Antibody design against a Listeria ABM domain-containing protein

A glutamate on a helix, with a second glutamate directly beside it, marked the binding site on this ABM domain-containing protein from Listeria. The binder was an antibody Fv. All structures and binding changes described here came from computational assessment of predicted interfaces, and none was measured.

Target sequence: MLHIEAKVQVKPDLVEAFLAEVNLVIQGSLLEAGNHGYELVRSVKNSNTFYILEKWADEEAIQFHNGTDHYKHFKKNVPAFLAAPIEVALLAPVKR

Starting design: VH: QVQLVQSGAEVKETGESLNISCKVSGNSFTDGSVSWVRQMPGNGLEWMGRIYPRSSGTNYRPSFQGHVTISADKSTSTAYLQWRSLKASDTAMYYCARIITRYDEDEDLLISSAIWGQGTMVTVSS VL: EIVMTQSPLTLPVTPGAPASISCRSSQSLPEFIGKSSLDWYLQKPGQSPQLLIYLASNRASGVPDRFSGSGSGTDFTLKISRVEAEDVGVYYCMQRGKFLDFGQGTRLEIK

Backbone model:
Amino acid sequence: MLHIEAKVQVKPDLVEAFLAEVNLVIQGSLLEAGNHGYELVRSVKNSNTFYILEKWADEEAIQFHNGTDHYKHFKKNVPAFLAAPIEVALLAPVKR
Amino acid sequence: QVQLVQSGAEVKETGESLNISCKVSGNSFTDGSVSWVRQMPGNGLEWMGRIYPRSSGTNYRPSFQGHVTISADKSTSTAYLQWRSLKASDTAMYYCARIITRYDEDEDLLISSAIWGQGTMVTVSS
Amino acid sequence: EIVMTQSPLTLPVTPGAPASISCRSSQSLPEFIGKSSLDWYLQKPGQSPQLLIYLASNRASGVPDRFSGSGSGTDFTLKISRVEAEDVGVYYCMQRGKFLDFGQGTRLEIK
């Protein structure tokens, strides 16, 4: 299991357009064979800051995702909405 | 450790059905995927597709879509490669494989390993 | 699908000599953690493939340090600093992207 956290800072006047765009990549991603979760959440302190929380079976699942039309479409279109570059963290479960 | 043990060699005729198996032993059948790889006589390796046992979701190379079925049984930790009607061109060695990527706390880095089954020779005569 | 092209296809080597195998992709390979998702496998005669190198340059567990991988983008190289008899077999590069695409293989032979 691998986790991705993507921090997305959105221009205030473009939030509704961003939400429409991100919904498309969410719908596509949840249908992928290797996806274990794909969720958009919002910062309670900064209403224009969002996080995409992703769970993937393995590296191959992430590489498959990166090659999908829904991801490529999102990647092409999302920069127009951004107040800052997307910050991505790749995370692994803690063994306990 | 993780081990992939495949079913035995098969000698078949064209038009027959076939189901070959890949039993995964170890702690994590539902973690990651199982891939099938074909090696035709005298030729290189060709990835056919994968299954994610947790979801039963599959990805196929387009040239294999509709020609074979990849499935899994979580209760037996076994992946399958199936034909409804064999062709002479299906004569090949078939491998199952699993690539495992994990975080190694002692090395502070991601480590990949690959576990391959021993192969199943399928011979199809006309 | 990404076409992976290896050269040479057959590589006769004197024992103790270095060897170099090239792999070119039809397009830039996907990356994972800042490294190209390019693996190298060895299939010894009569055996299943075994992983040598992952993410272009990382040696798999138990692989001798005489094996090294390098490259990025579309051009990748596997090097063996001193070939031993046990290194005989067919070497494959493989990209890990939307699909898994193998090169056609390079047969290493002792002459």

Binder residues are labelled HC or LC for the heavy or light chain, and unlabelled residues belong to the target. Numbering is sequential along each chain.

That glutamate, E59, began with a salt bridge to LC R96, a hydrogen bond to LC S37 and LC F32 resting against it. Its neighbour E60 paired with HC R50, while HC Y52 lay across A33, G34, A57 and A61. Farther along the helix, Q63 met CDR-L1, and F64 touched HC N59 and LC K98.

In trial 1, LC S37→T with LC K98→R likely disfavored complex formation, according to the model. The serine in CDR-L1 had hydrogen-bonded to E59 and Q63, which threonine only grazed. The arginine in CDR-L3 stayed against F64 and added a hydrogen bond to the G67 backbone. Threonine's extra methyl may have misaligned its hydroxyl, costing more than arginine returned.

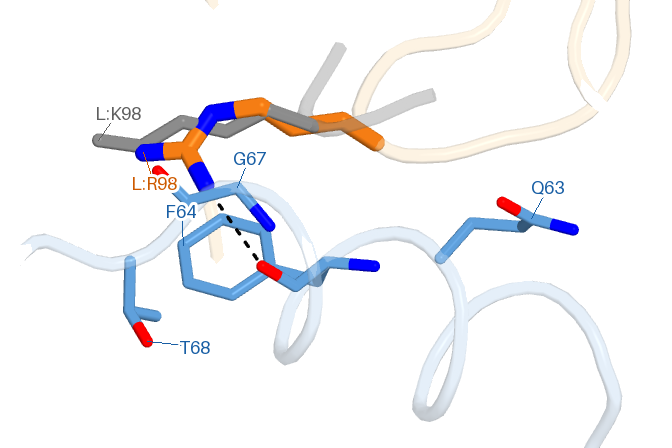
LC K98→R is shown with the old side chain in gray, the new in orange, and target Q63, F64, G67 and T68 in blue. Each close-up shows one of several predicted models, with close polar atoms joined by dashes; the discussion ignores those that don't recur across predictions.

Introducing LC F32→I and LC R96→S in trial 2 sharply decreased predicted affinity. The phenylalanine had covered E59 and L90, and the arginine had supplied a countercharge to E59. No reliable bound arrangement emerged, so new contacts could not be read, although removing a positive partner from an acidic site was a plausible cause.

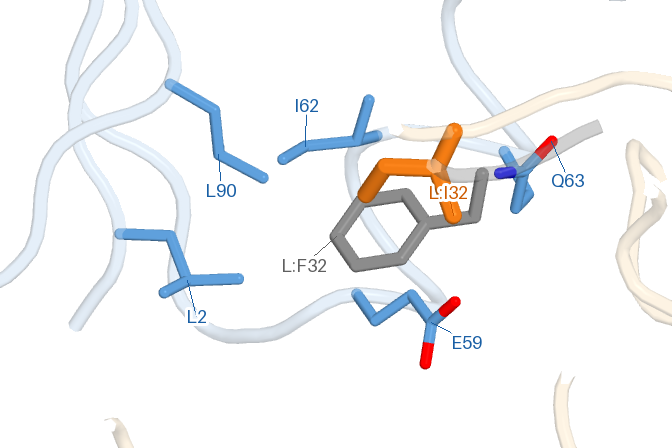
LC F32→I is shown with target L2, E59, I62, Q63 and L90.

Per the model, binding after HC R50→N and LC K98→H in trial 3 moved neither clearly up nor down, and the starting design was retained. Asparagine in CDR-H2 gave up the salt bridge to E60. Histidine lay against F64, G67 and T68 and hydrogen-bonded to the F64 backbone, so a gain there may have offset the loss.

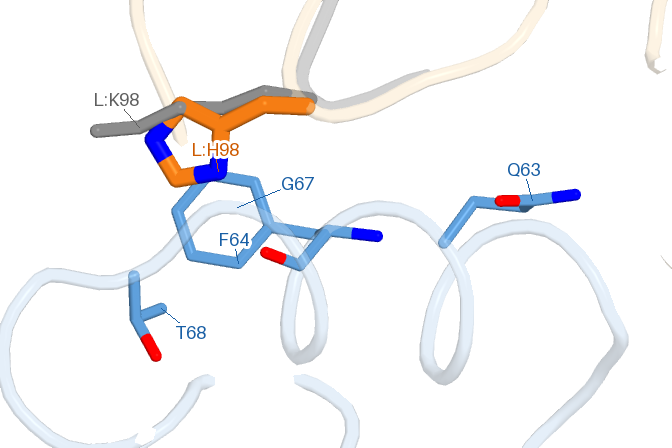
LC K98→H appears beside target Q63, F64, G67 and T68.

In trial 4, HC T101→S with LC F32→I made predicted binding weaker. The CDR-H3 threonine had only brushed E59, and serine made no lasting contact. Isoleucine still touched E59 and L90, so the contacts did not readily explain the decline. Because it allowed a bound arrangement here, suspicion for the larger loss in trial 2 fell on LC R96→S.

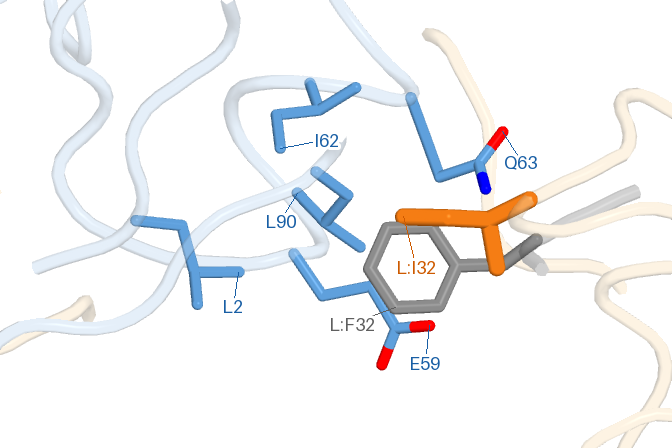
LC F32→I appears among target L2, E59, I62, Q63 and L90.

For this binder, HC Y52→I with HC R54→N in trial 5 greatly hindered modelled binding. In CDR-H2, asparagine preserved the contact with H36, but isoleucine reached only A33 and G34. Tyrosine's packing against A57 and A61 disappeared, along with its hydrogen bonds to D58 and the A61 backbone. CDR-L1 also lost contacts with the helix. This suggested that the spot suited a broad ring with a polar tip.

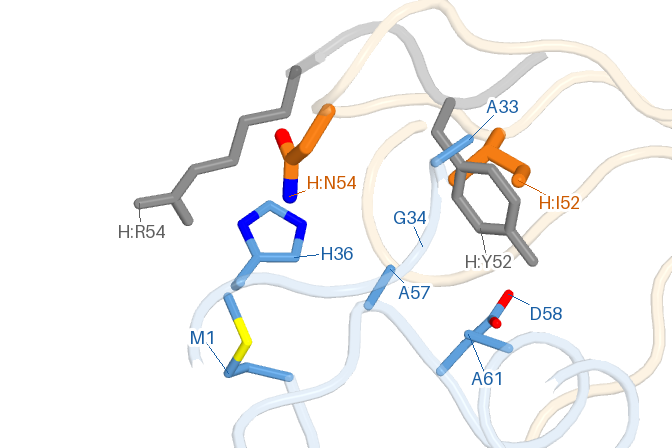
HC Y52→I and HC R54→N are shown with target A33, G34, H36, A57, D58 and A61.

In trial 6, HC R54→G with LC P30→L was predicted to disfavor complex formation. Glycine abandoned H36, while leucine kept proline's contact with Q63 and extended to N66. The hydrogen bonds from HC Y52 to D58 and from LC S37 to E59 vanished. Adding glycine and removing proline can each loosen a loop, which may explain those indirect losses.

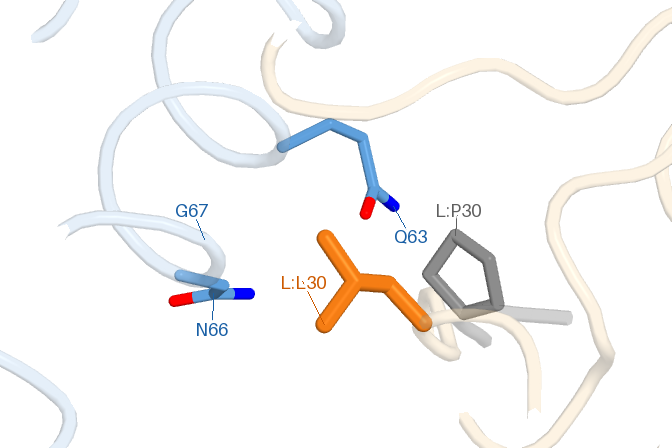
LC P30→L is drawn with target Q63, N66 and G67.

Introducing HC L110→F and LC S37→G in trial 7 decreased computed affinity. The CDR-H3 leucine had scarcely reached L90, whereas phenylalanine settled against L2 and L90. Glycine, however, had no hydroxyl to offer E59 and Q63. The added hydrophobic packing, even with new CDR-H3 hydrogen bonds to E59 and the K95 backbone, apparently did not compensate.

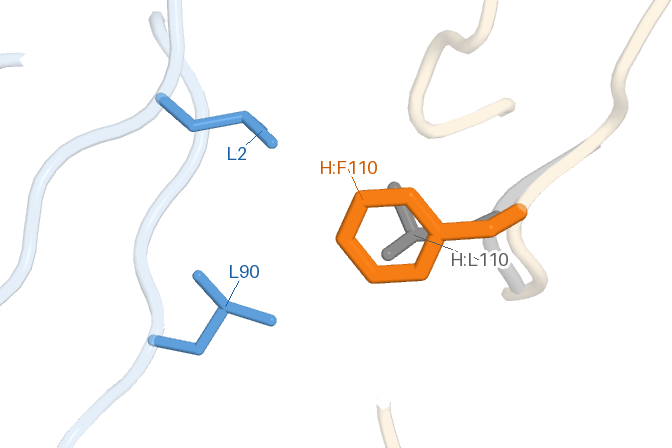
HC L110→F appears beside target L2 and L90.

Per the model, binding after HC S33→F and LC F32→H in trial 8 moved steeply downward from the best design so far. The CDR-H1 serine had bonded to D58 through its backbone, and the phenylalanine had rested on E59 and L90. The complex could not be placed with confidence, leaving crowding near D58 and a more polar ring near L90 as conjectures.

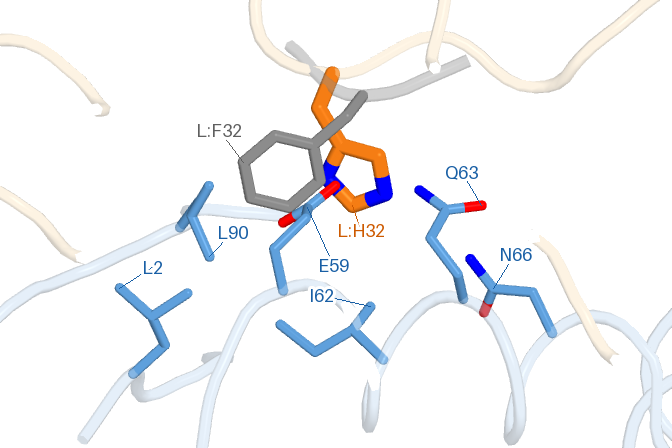
LC F32→H is shown with target L2, E59, I62, Q63, N66 and L90.

In trial 9, HC S33→G with LC S37→F made predicted binding much weaker. Glycine preserved the backbone hydrogen bond to D58. Phenylalanine pressed against E59 and Q63 but could not hydrogen-bond to them as serine had. Covering polar groups with a nonpolar ring probably carried a penalty, though extra flexibility from the glycine could have contributed.

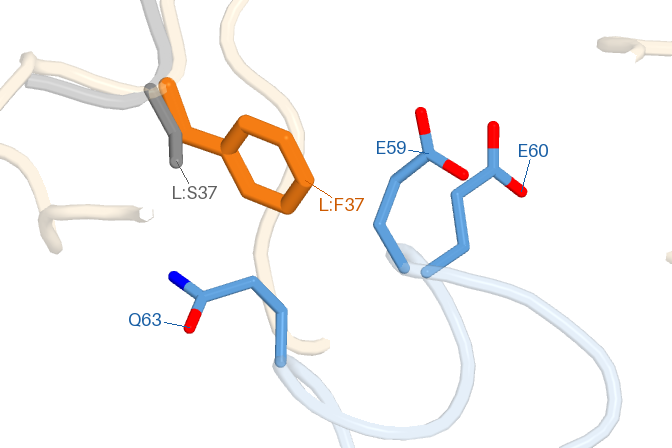
LC S37→F is drawn with target E59, E60 and Q63.

For this binder, HC R50→F with LC K98→T in trial 10 severely hindered computed binding. Threonine kept the contact with F64, but phenylalanine lost the E60 salt bridge and found nothing in its place. LC L100 also came away from E60. Comparison with trial 3 suggested that a ring suited HC position 50 less than asparagine did, or that threonine lacked histidine's compensating contacts.

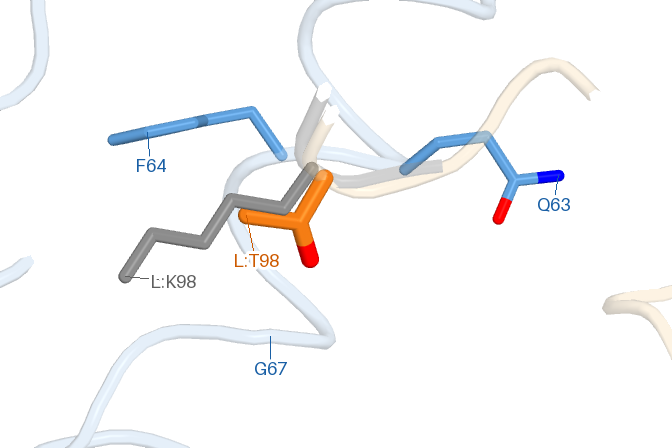
LC K98→T appears beside target Q63, F64 and G67.

In trial 11, HC I99→L with HC D108→G likely favored complex formation in the model, and these CDR-H3 mutations were carried forward. Leucine packed against E60, which isoleucine had only skimmed. HC Y52 gained packing on D58 and LC K98 bonded to the G67 backbone, while HC S33 lost its backbone bond to D58. HC position 108 made no persistent contact before or after, but removing its charge may have eased repulsion from the acidic site. Neither mutation could be credited alone.

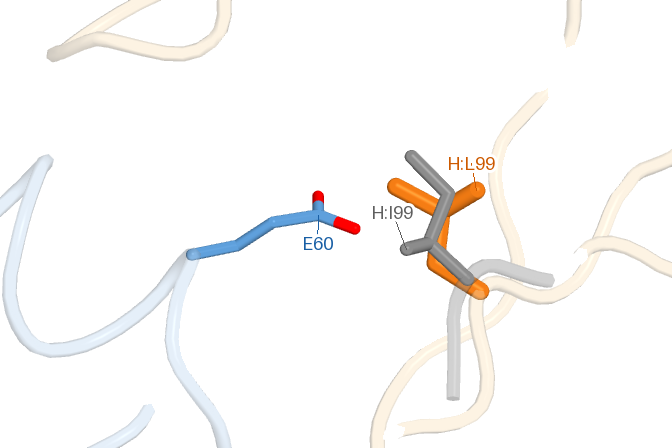
HC I99→L is shown with target E60.

Introducing HC L99→Y and LC F32→V into this new design in trial 12 decreased its predicted affinity. Tyrosine replaced leucine's packing on E60 with glancing contacts to E59 and E60. Valine held E59 but fell short of L90, which LC I33 picked up, and LC S37 lost its bond to Q63. One side chain may have been too large and the other too small.

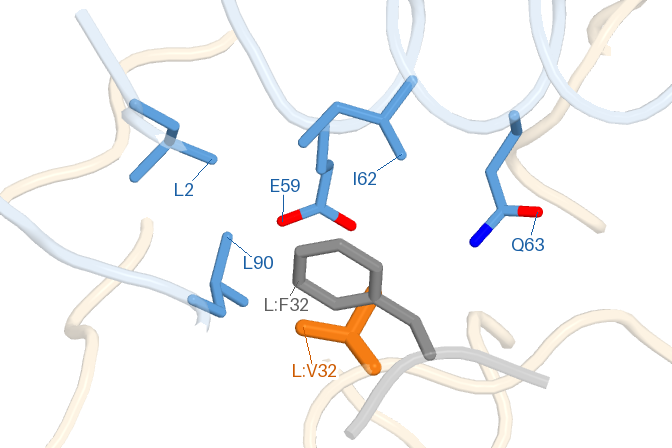
LC F32→V appears among target L2, E59, I62, Q63 and L90.

Per the model, binding after HC N59→R and HC Y103→F in trial 13 moved far below that of the best design so far. Arginine still touched F64, while the CDR-H3 phenylalanine largely withdrew from A92. HC R50 lost its salt bridge to E60, and HC Y52 lost its hold on D58. A long, charged newcomer in CDR-H2 may have disturbed these neighbours.

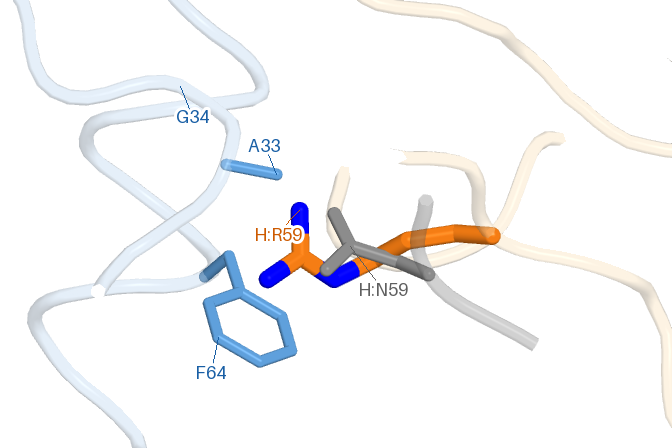
HC N59→R is drawn with target A33, G34 and F64.

In trial 14, HC S55→A with LC F32→Y made modelled binding weaker. Alanine in CDR-H2 could not reproduce serine's hydrogen bond to the A33 backbone, and tyrosine kept L90 but left E59. Meanwhile, E60 switched its salt bridge from HC R50 to LC R96 and lost its packing with HC L99. Removing one hydroxyl and adding another seemed enough to rearrange the centre of the interface.

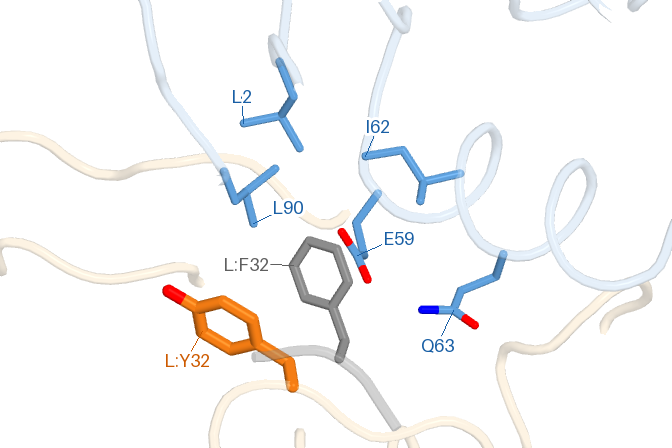
LC F32→Y is shown with target L2, E59, I62, Q63 and L90.

For this binder, HC R50→Y with HC Y103→W in trial 15 hindered predicted binding. Tryptophan rested on A92 as its predecessor had, while the new tyrosine exchanged the E60 salt bridge for simple packing. An aromatic ring was probably a poorer partner for that carboxylate than arginine, although a cost from tryptophan could not be excluded.

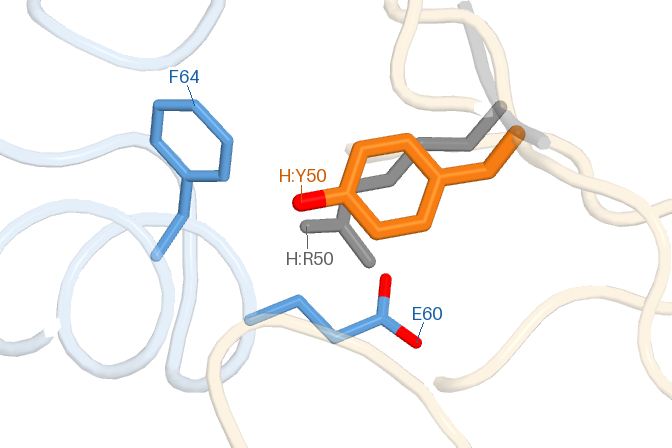
HC R50→Y appears beside target E60 and F64.

In trial 16, LC R96→K with LC K98→L was predicted to favor complex formation, and both CDR-L3 mutations were kept. Lysine maintained the salt bridge and packing with E59 while giving up arginine's contact with E60. Leucine stayed against F64 and G67 without the backbone hydrogen bond. Elsewhere, HC S33 bonded to E60, LC F32 reached L2 and LC S37 added packing on Q63, though HC Y52 lost its packing on D58. A nonpolar side chain plausibly suited the F64 ring, and the slimmer cation may have let nearby loops settle.

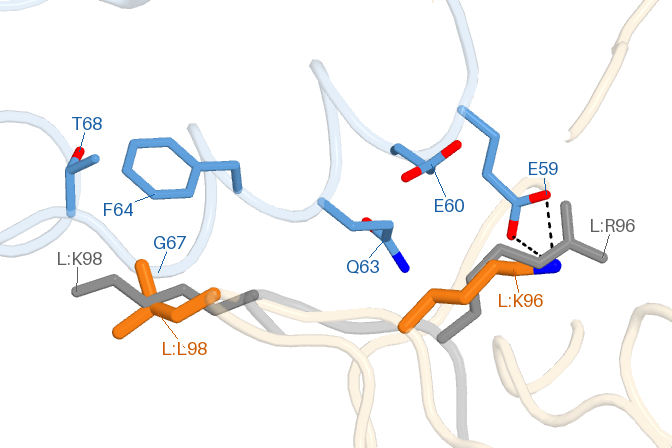
LC K98→L and LC R96→K are shown with target E59, E60, Q63, F64, G67 and T68.

The best design overall combined HC I99→L, HC D108→G, LC R96→K and LC K98→L. It was predicted to bind far better than the starting design, with a confidently modelled interface.

Final design: VH: QVQLVQSGAEVKETGESLNISCKVSGNSFTDGSVSWVRQMPGNGLEWMGRIYPRSSGTNYRPSFQGHVTISADKSTSTAYLQWRSLKASDTAMYYCARLITRYDEDEGLLISSAIWGQGTMVTVSS VL: EIVMTQSPLTLPVTPGAPASISCRSSQSLPEFIGKSSLDWYLQKPGQSPQLLIYLASNRASGVPDRFSGSGSGTDFTLKISRVEAEDVGVYYCMQKGLFLDFGQGTRLEIK

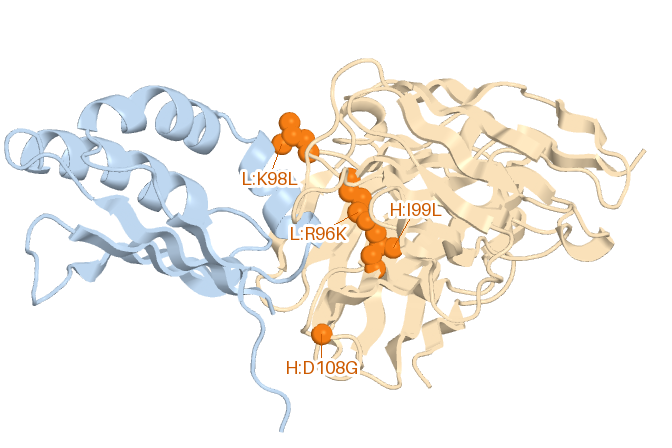
The whole final complex is shown with the target in pale blue, the binder in pale orange and side chains that differ from the start as orange spheres.

Because mutations came in pairs, the preferences at single positions remained inferences. At E59, the predictions favored a positive side chain at LC position 96, a serine at LC position 37 that also bonded to Q63, and a phenylalanine at LC position 32 extending to L2, I62 and L90. At E60, they favored arginine at HC position 50 with leucine packing from HC position 99, although asparagine replaced that arginine without clear cost alongside LC H98. Around these glutamates, they favored the ring and hydroxyl of HC Y52 near D58, the hydrogen bond from HC S55 to A33, leucine at LC position 98 against F64, and possibly glycine over an acid at HC position 108.

The predictions argued against removing the countercharge to E59, replacing LC S37, LC F32 or HC Y52, putting aromatic rings at HC positions 33, 50 or 99, and placing arginine at HC position 59. Extra bulk seldom repaid lost polar contacts. What they favored was modest reshaping that kept the charged and hydrogen-bonding partners of the acidic helix in place and fitted nonpolar side chains around them.